# A minibinder against a Terrabacteria dehydratase

The starting design was a 94-residue minibinder that paired its third strand with a strand of a Terrabacteria group dehydratase and laid its second helix on the adjoining surface. All structures and binding outcomes here were computed, and none was measured.

Target: MERQPAVHHLRDRIREPARSQGGARKGHRHPPVNVQVGEELPELVKHPTTRQLVQYAGSSGGFYEIHYDQDYARGVELPGVILHGLLKAGFLGQLVTDWLGDRGTLKVFDVSYRGIDQPGQVYRCRGRVTRVDGNHVELEIWGEDQTGKRTTVGTATVQMNG

Starting design: MSLREEVEEALDSVAEEFDDGIEFELVDADYDEDERTLTVIVEASKDGFDPLVFAMARLFAGDDDLVISFKMEEQDPKDGIYYYRVKIEFEDDD

Modelled complex:
């Protein structure tokens, strides 16, 4: 199986761990943690396509037929081709890092897969703050299919600067 | 090829692709057959979250549908070195 070198969605996110170097660090003081329990992360909406799954398979080496062969997927009782689990992990990672920006560091990322997702359908990444403990913030994160079913669930812990 | 060598190859390949100067050093790779869990401990020269996710995807490309959970922990950096523990749990093969 030949592997391709590029994963476009992951490369697009290389620069998302915030770079505050262009601006001076804001306070030389320790500003208060400005995050509250119950705060919702900005929703991240993905529209995966079969072409994107083929590109992902080529880049990641994920060539199990259920990700790109419609007849094979239906032959094993799936409704059609489905998204890779680790692709969805990448989507949820982006959800967290888009919200976090340069305000801190992702320390724990822990997801579990609860259902399948198909290309051509909307995948909604959501999350909320569940705990603030000093400069550590815990998040609930999940992905929803078009019906609102949580097909991937998890938690993340970030350490805020200052 | 041993598990360690496969993980190292995936890490090296991804570091070359990201072309941002990240370097990985594999500390440990262990597969617990009873819990069906792979644990990988890696040092990185800079923030390695995105490249590690991609390296794990590459490593398990043929078994991605068996993955039931994915966990990544960054331990506090020391002397500019980032430390990651990755755990991946797999379901039974049918």
């Amino acid at each position: 199986m030949e592997r391709q070198p590029a994963v476009h969605h992951l490369r697009d996110r290389i620069r998302e761990p915030a770079r505050s170097q262009g601006g001076a660090r804001k306070g030389h003081r320790h500003p208060p943690v400005n995050v509250q329990v119950g705060e919702e992360l900005p929703e991240l909406v993905k529209h995966p396509t079969t072409r994107q799954l083929v590109q992902y398979a080529g880049s990641s080496g994920g060539f199990y037929e259920i990700h790109y062969d419609q007849d094979y997927a239906r032959g094993v009782e799936l409704p059609g081709v489905i998204l890779h689990g680790l692709l969805k992990a990448g989507f949820l990672g982006q959800l967290v890092t888009d919200w976090l920006g340069d305000r801190g560091t992702l320390k724990v990322f822990d997801v579990s897969y609860r259902g399948i997702d198909q290309p051509g359908q909307v995948y909604r990444c959501r999350g909320r703050v569940t705990r603030v403990d000093g400069n550590h913030v815990e998040l609930e994160i999940w992905g929803e299919d078009q019906t609102g079913k949580r097909t991937t669930v998890g938690t993340a812990t970030v350490q805020m600067n200052g | 090829m041993s598990l360690r060598e496969e993980v190292e190859e995936a890490l090296d390949s991804v570091a070359e692709e990201f072309d941002d100067g990240i370097e990985f050093e594999l500390v440990d790779a262990d597969y617990d057959e009873d819990e069906r869990t792979l644990t990988v401990i890696v040092e990185a020269s800079k923030d390695g979250f995105d490249p590690l996710v991609f390296a794990m995807a590459r490593l398990f490309a043929g078994d991605d549908d068996l993955v039931i959970s994915f966990k990544m922990e960054e331990q506090d950096p020391k002397d500019g070195i980032y430390y990651y523990r990755v755990k991946i749990e797999f379901e039974d093969d049918d």

The backbones of binder Ile68, Phe70, Met72 and Glu74 hydrogen-bonded to target Tyr113, Val111, Phe109 and Lys107, respectively. From helix 2, Phe49 reached target Gly93, Leu106 and Phe109, while Ala57 met target Leu86. Each round edited the best design so far, called the template.

1. D50Q changed a helix 2 aspartate that grazed target Arg13 and Ile14, and K71Y a strand 3 lysine lying against target Asp110. The variant scored far below the template and could not be placed reliably. Both edits removed a charge near an opposite one, which may explain the drop.

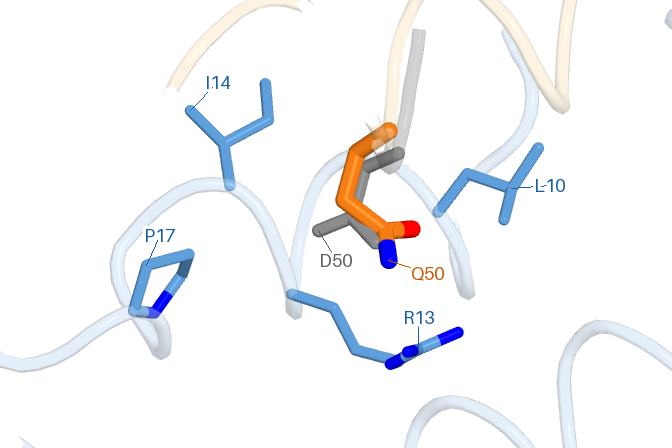
D50Q overlaid on the earlier pose near target Arg13 and Ile14, with the old side chain gray, the new one orange and target residues blue. Dashes in these pictures mark polar contacts in a single prediction; only those that persist from model to model count as bonds in the text.

2. D65P replaced a loop residue touching target Tyr64, while E74D shortened the strand 3 glutamate salt-bridged to target Lys107. Predicted binding was worse. Asp74 kept its contacts in a shifted pose, but Pro65 had no steady partner, so the lost contact or a stiffer loop may have been responsible.

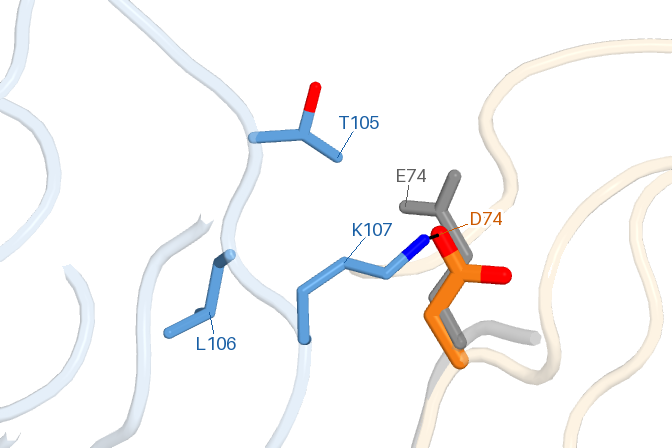
E74D beside target Thr105, Leu106 and Lys107.

3. F49T exchanged the ring against target Gly93, Leu106 and Phe109 for a small polar group, and M72I altered the strand residue paired with Phe109. This design scored below the template. Ile72 retained the backbone bond, but Thr49 only brushed Leu106, and binder Ala61 left target Gly61. Threonine probably covered too little of the hydrophobic patch.

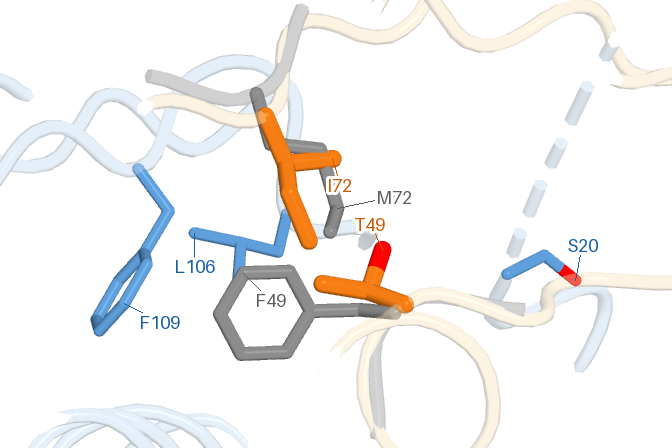
F49T and M72I near target Leu106 and Phe109, overlaid in the new pose.

4. S69L and K71T changed strand 3 side chains resting on target Ser112 and Asp110. The pair was predicted to bind far worse, with no dependable pose. Losing the positive charge beside Asp110 could have mattered, as could crowding Ser112 with leucine.

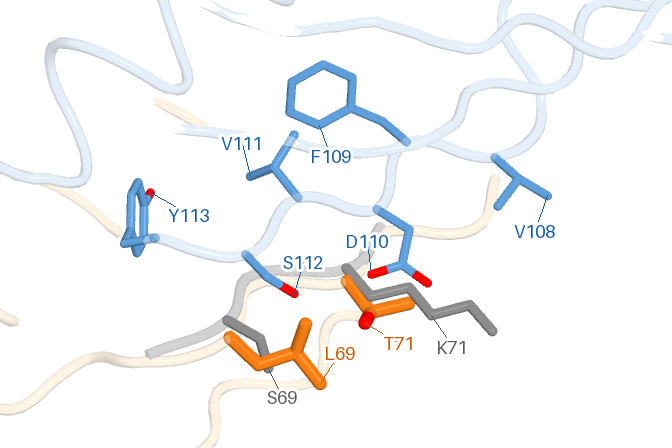
S69L and K71T overlaid on the earlier pose along target Val108 to Tyr113.

5. R58I replaced the helix 2 arginine that hydrogen-bonded to the backbone of target Ser59, and Q75D a strand 3 residue skimming target Lys107. The result fell below the template. Asp75 still skimmed Lys107, but Ile58 held no contact, and binder Phe54 and Ala61 came away from target Ser59 to Gly61. The arginine had probably helped tether the helix there.

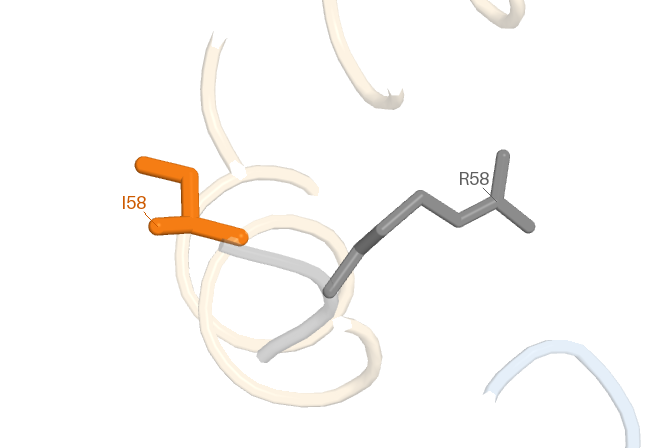
R58I overlaid in the new pose, with no target residue close enough to draw.

6. E17N altered a helix 1 glutamate just touching target Arg11, and E73M a strand 3 glutamate against target Val108. The variant scored far below the template and had no reliable placement. The old contacts do little to explain so large a fall.

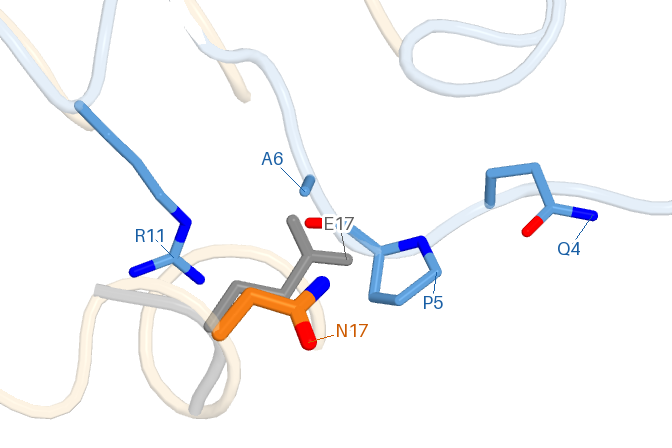
E17N overlaid on the earlier pose near target Ala6 and Arg11.

7. F49M put a flexible chain in place of the ring on target Leu106 and Phe109, while D76W removed a strand 3 salt bridge to target Lys107. Binding was predicted to be much worse, and the pose was uncertain. Either the missing ring or the bulky tryptophan could have been to blame.

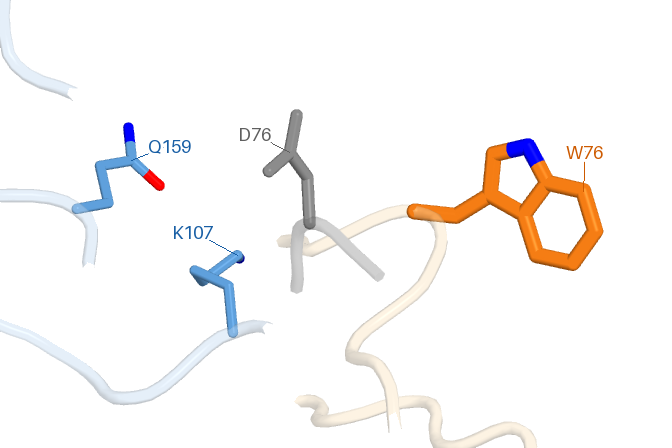
D76W overlaid on the earlier pose near target Lys107 and Gln159.

8. F49Q and M72E made two hydrophobic residues polar, both of them in contact with target Phe109. This round landed far below the template, without a trustworthy pose. An amide and a carboxylate would likely be costly to bury against that nonpolar surface.

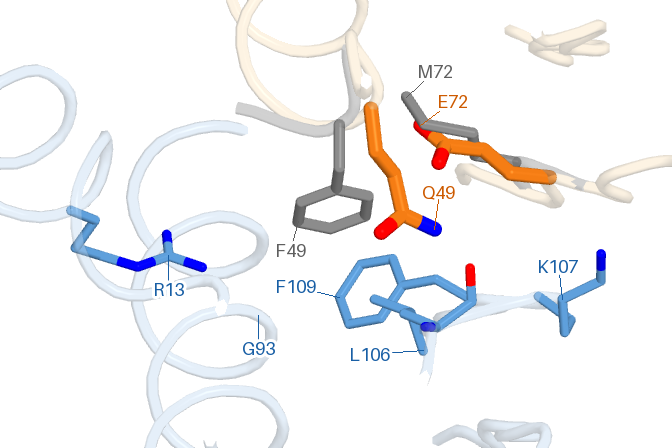
F49Q and M72E overlaid on the earlier pose near target Gly93, Leu106 and Phe109.

9. D47E lengthened a loop residue with no steady target contact, and V67A trimmed a loop valine lying on target Tyr113. Predicted binding was far worse, and no clear pose emerged. The valine's cover of the tyrosine ring seems the likelier loss, although neither edit was tried alone.

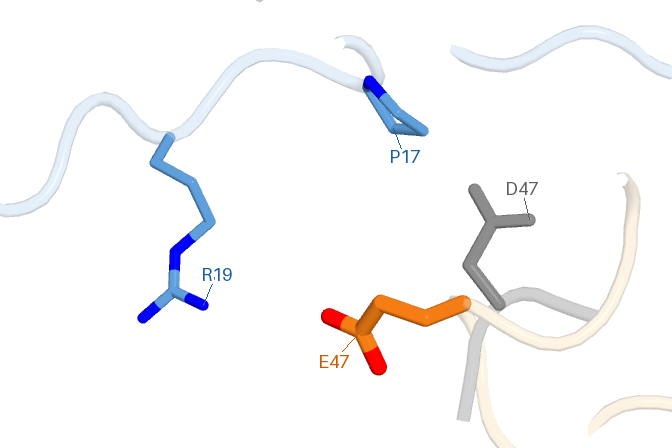
D47E overlaid on the earlier pose near target Pro17 and Arg19.

10. K71R kept the positive charge against target Asp110, and Q75S shortened the residue grazing target Lys107. The variant scored about level, so the starting design remained the template. Arg71 formed a salt bridge with Asp110, while binder Phe54 slipped off target Ser60. Position 71 appeared to accept either basic side chain.

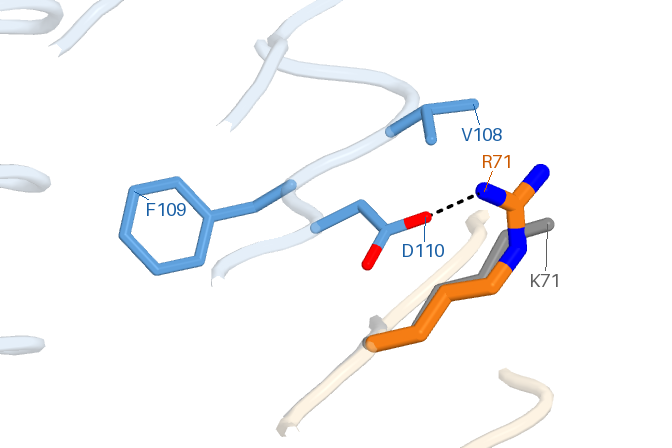
K71R beside target Val108, Phe109 and Asp110.

11. D47P put proline at a loop position lacking a steady partner, and F54R replaced the helix 2 ring against target Leu10, Ser59 and Ser60. The design scored above the template and took its place. Neither new residue made steady contact, and binder Ala61 left target Gly61, so the contacts do not explain the gain. Proline may have steadied the loop leading to Phe49.

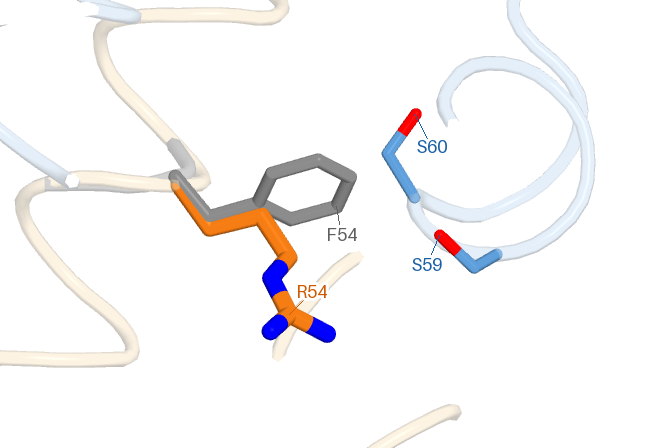
F54R near target Ser59 and Ser60, overlaid in the new pose.

12. D64E extended a loop aspartate that now only brushed target His84 and Gly85, and I81F enlarged a strand 4 residue with no steady contact. The variant was predicted to bind worse than the new template. It adopted a different pose in which neither residue engaged the target, leaving the cause unclear.

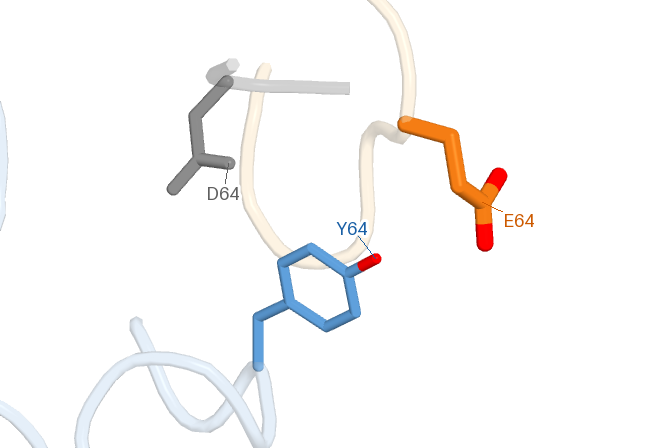
D64E near target Tyr64, overlaid in the new pose.

13. A61R and D65F changed the loop after helix 2, where Ala61 now lacked a partner and Asp65 grazed target Val76 and Ile82. Predicted binding improved, and both edits were carried forward. Phe65 settled against target Ile66, Leu78 and Ile82, Arg61 lightly skirted target Ser60 to Tyr64, and binder Arg58 gained contact with Ser60. A ring plausibly suited that aliphatic cluster better than a carboxylate, though Arg61 may have contributed.

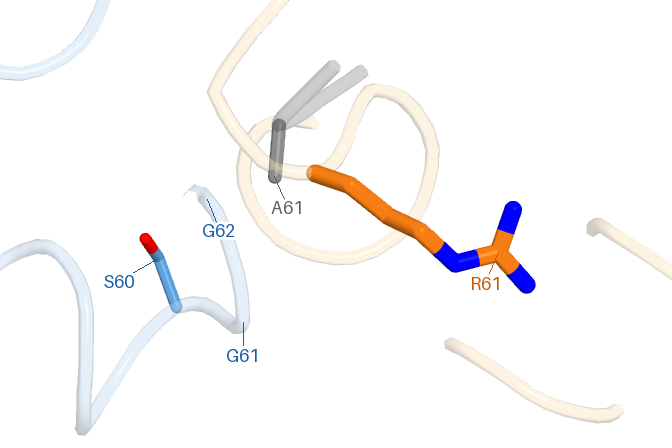
A61R near target Ser60, Gly61 and Gly62, overlaid in the new pose.

14. E74I replaced the strand 3 glutamate still paired with target Lys107, though no longer salt-bridged to it, and P77E a proline grazing that lysine. The variant scored above the template and succeeded it. Ile74 kept the backbone bond and packing, and Glu77 remained peripheral. As the pose shifted, binder Glu23 formed a salt bridge with target Arg13, Pro47 met target Thr105 and Ile81 met target Ile14, while Ser69 left target Ser112. Adding a beta-branched residue and removing a proline may have regularized the strand.

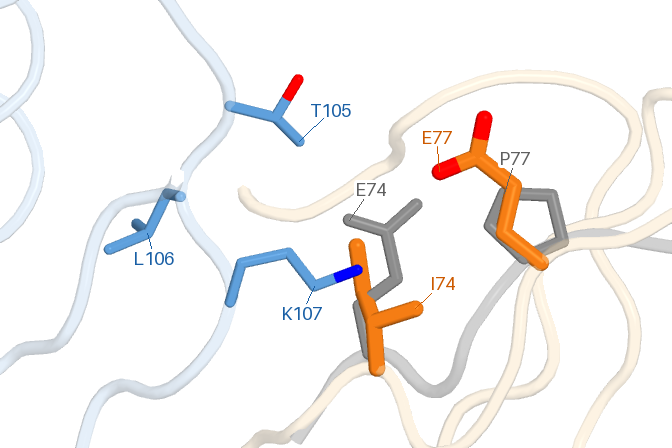
E74I and P77E beside target Thr105, Leu106 and Lys107.

15. I68L changed the strand 3 residue paired with target Tyr113, and F70I the ring on target Leu86 and Phe109. Predicted binding was about the same, and the template stood. Both backbone bonds survived, with Ile70 now against Leu86 and Tyr113. New contacts from binder Met56, Asp64 and Ser69 perhaps offset those lost with target Arg13 and Ile14.

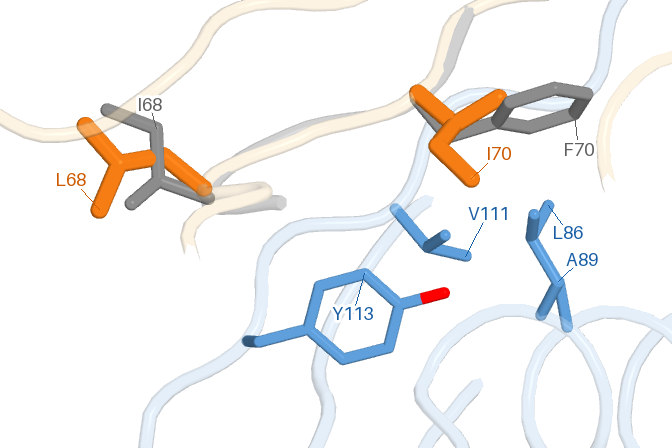
I68L and F70I near target Leu86, Val111 and Tyr113, overlaid in the new pose.

The best design came from round 14 and carried D47P, F54R, A61R, D65F, E74I and P77E. It scored far above the start, with a confidently predicted interface.

Final design: MSLREEVEEALDSVAEEFDDGIEFELVDADYDEDERTLTVIVEASKPGFDPLVRAMARLFRGDDFLVISFKMEIQDEKDGIYYYRVKIEFEDDD

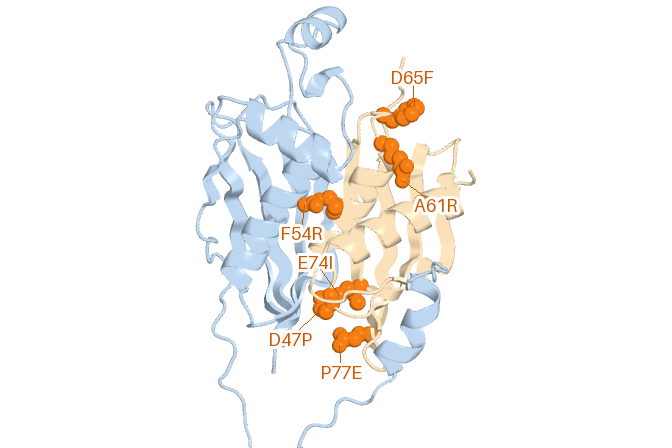
The final complex, with the target pale blue, the binder pale orange and side chains that differ from the start as orange spheres.

The predictions favor a binder strand that pairs through positions 68, 70, 72 and 74 with target Lys107 to Tyr113, carrying hydrophobic, strand-compatible side chains. Around it, they favor Phe49 on target Leu106 and Phe109, Val67 on target Tyr113, Arg58 at the backbone of target Ser59, and lysine or arginine at 71 facing target Asp110. Pro47 with Arg54, Arg61 with Phe65, and Ile74 with Glu77 were favored as pairs, although Phe65 was not among the final design's main contacts. They disfavor losing the ring at 49, shrinking 67, or removing the charge at 58 or 71. Because every edit had a companion, each single-position preference remains an inference.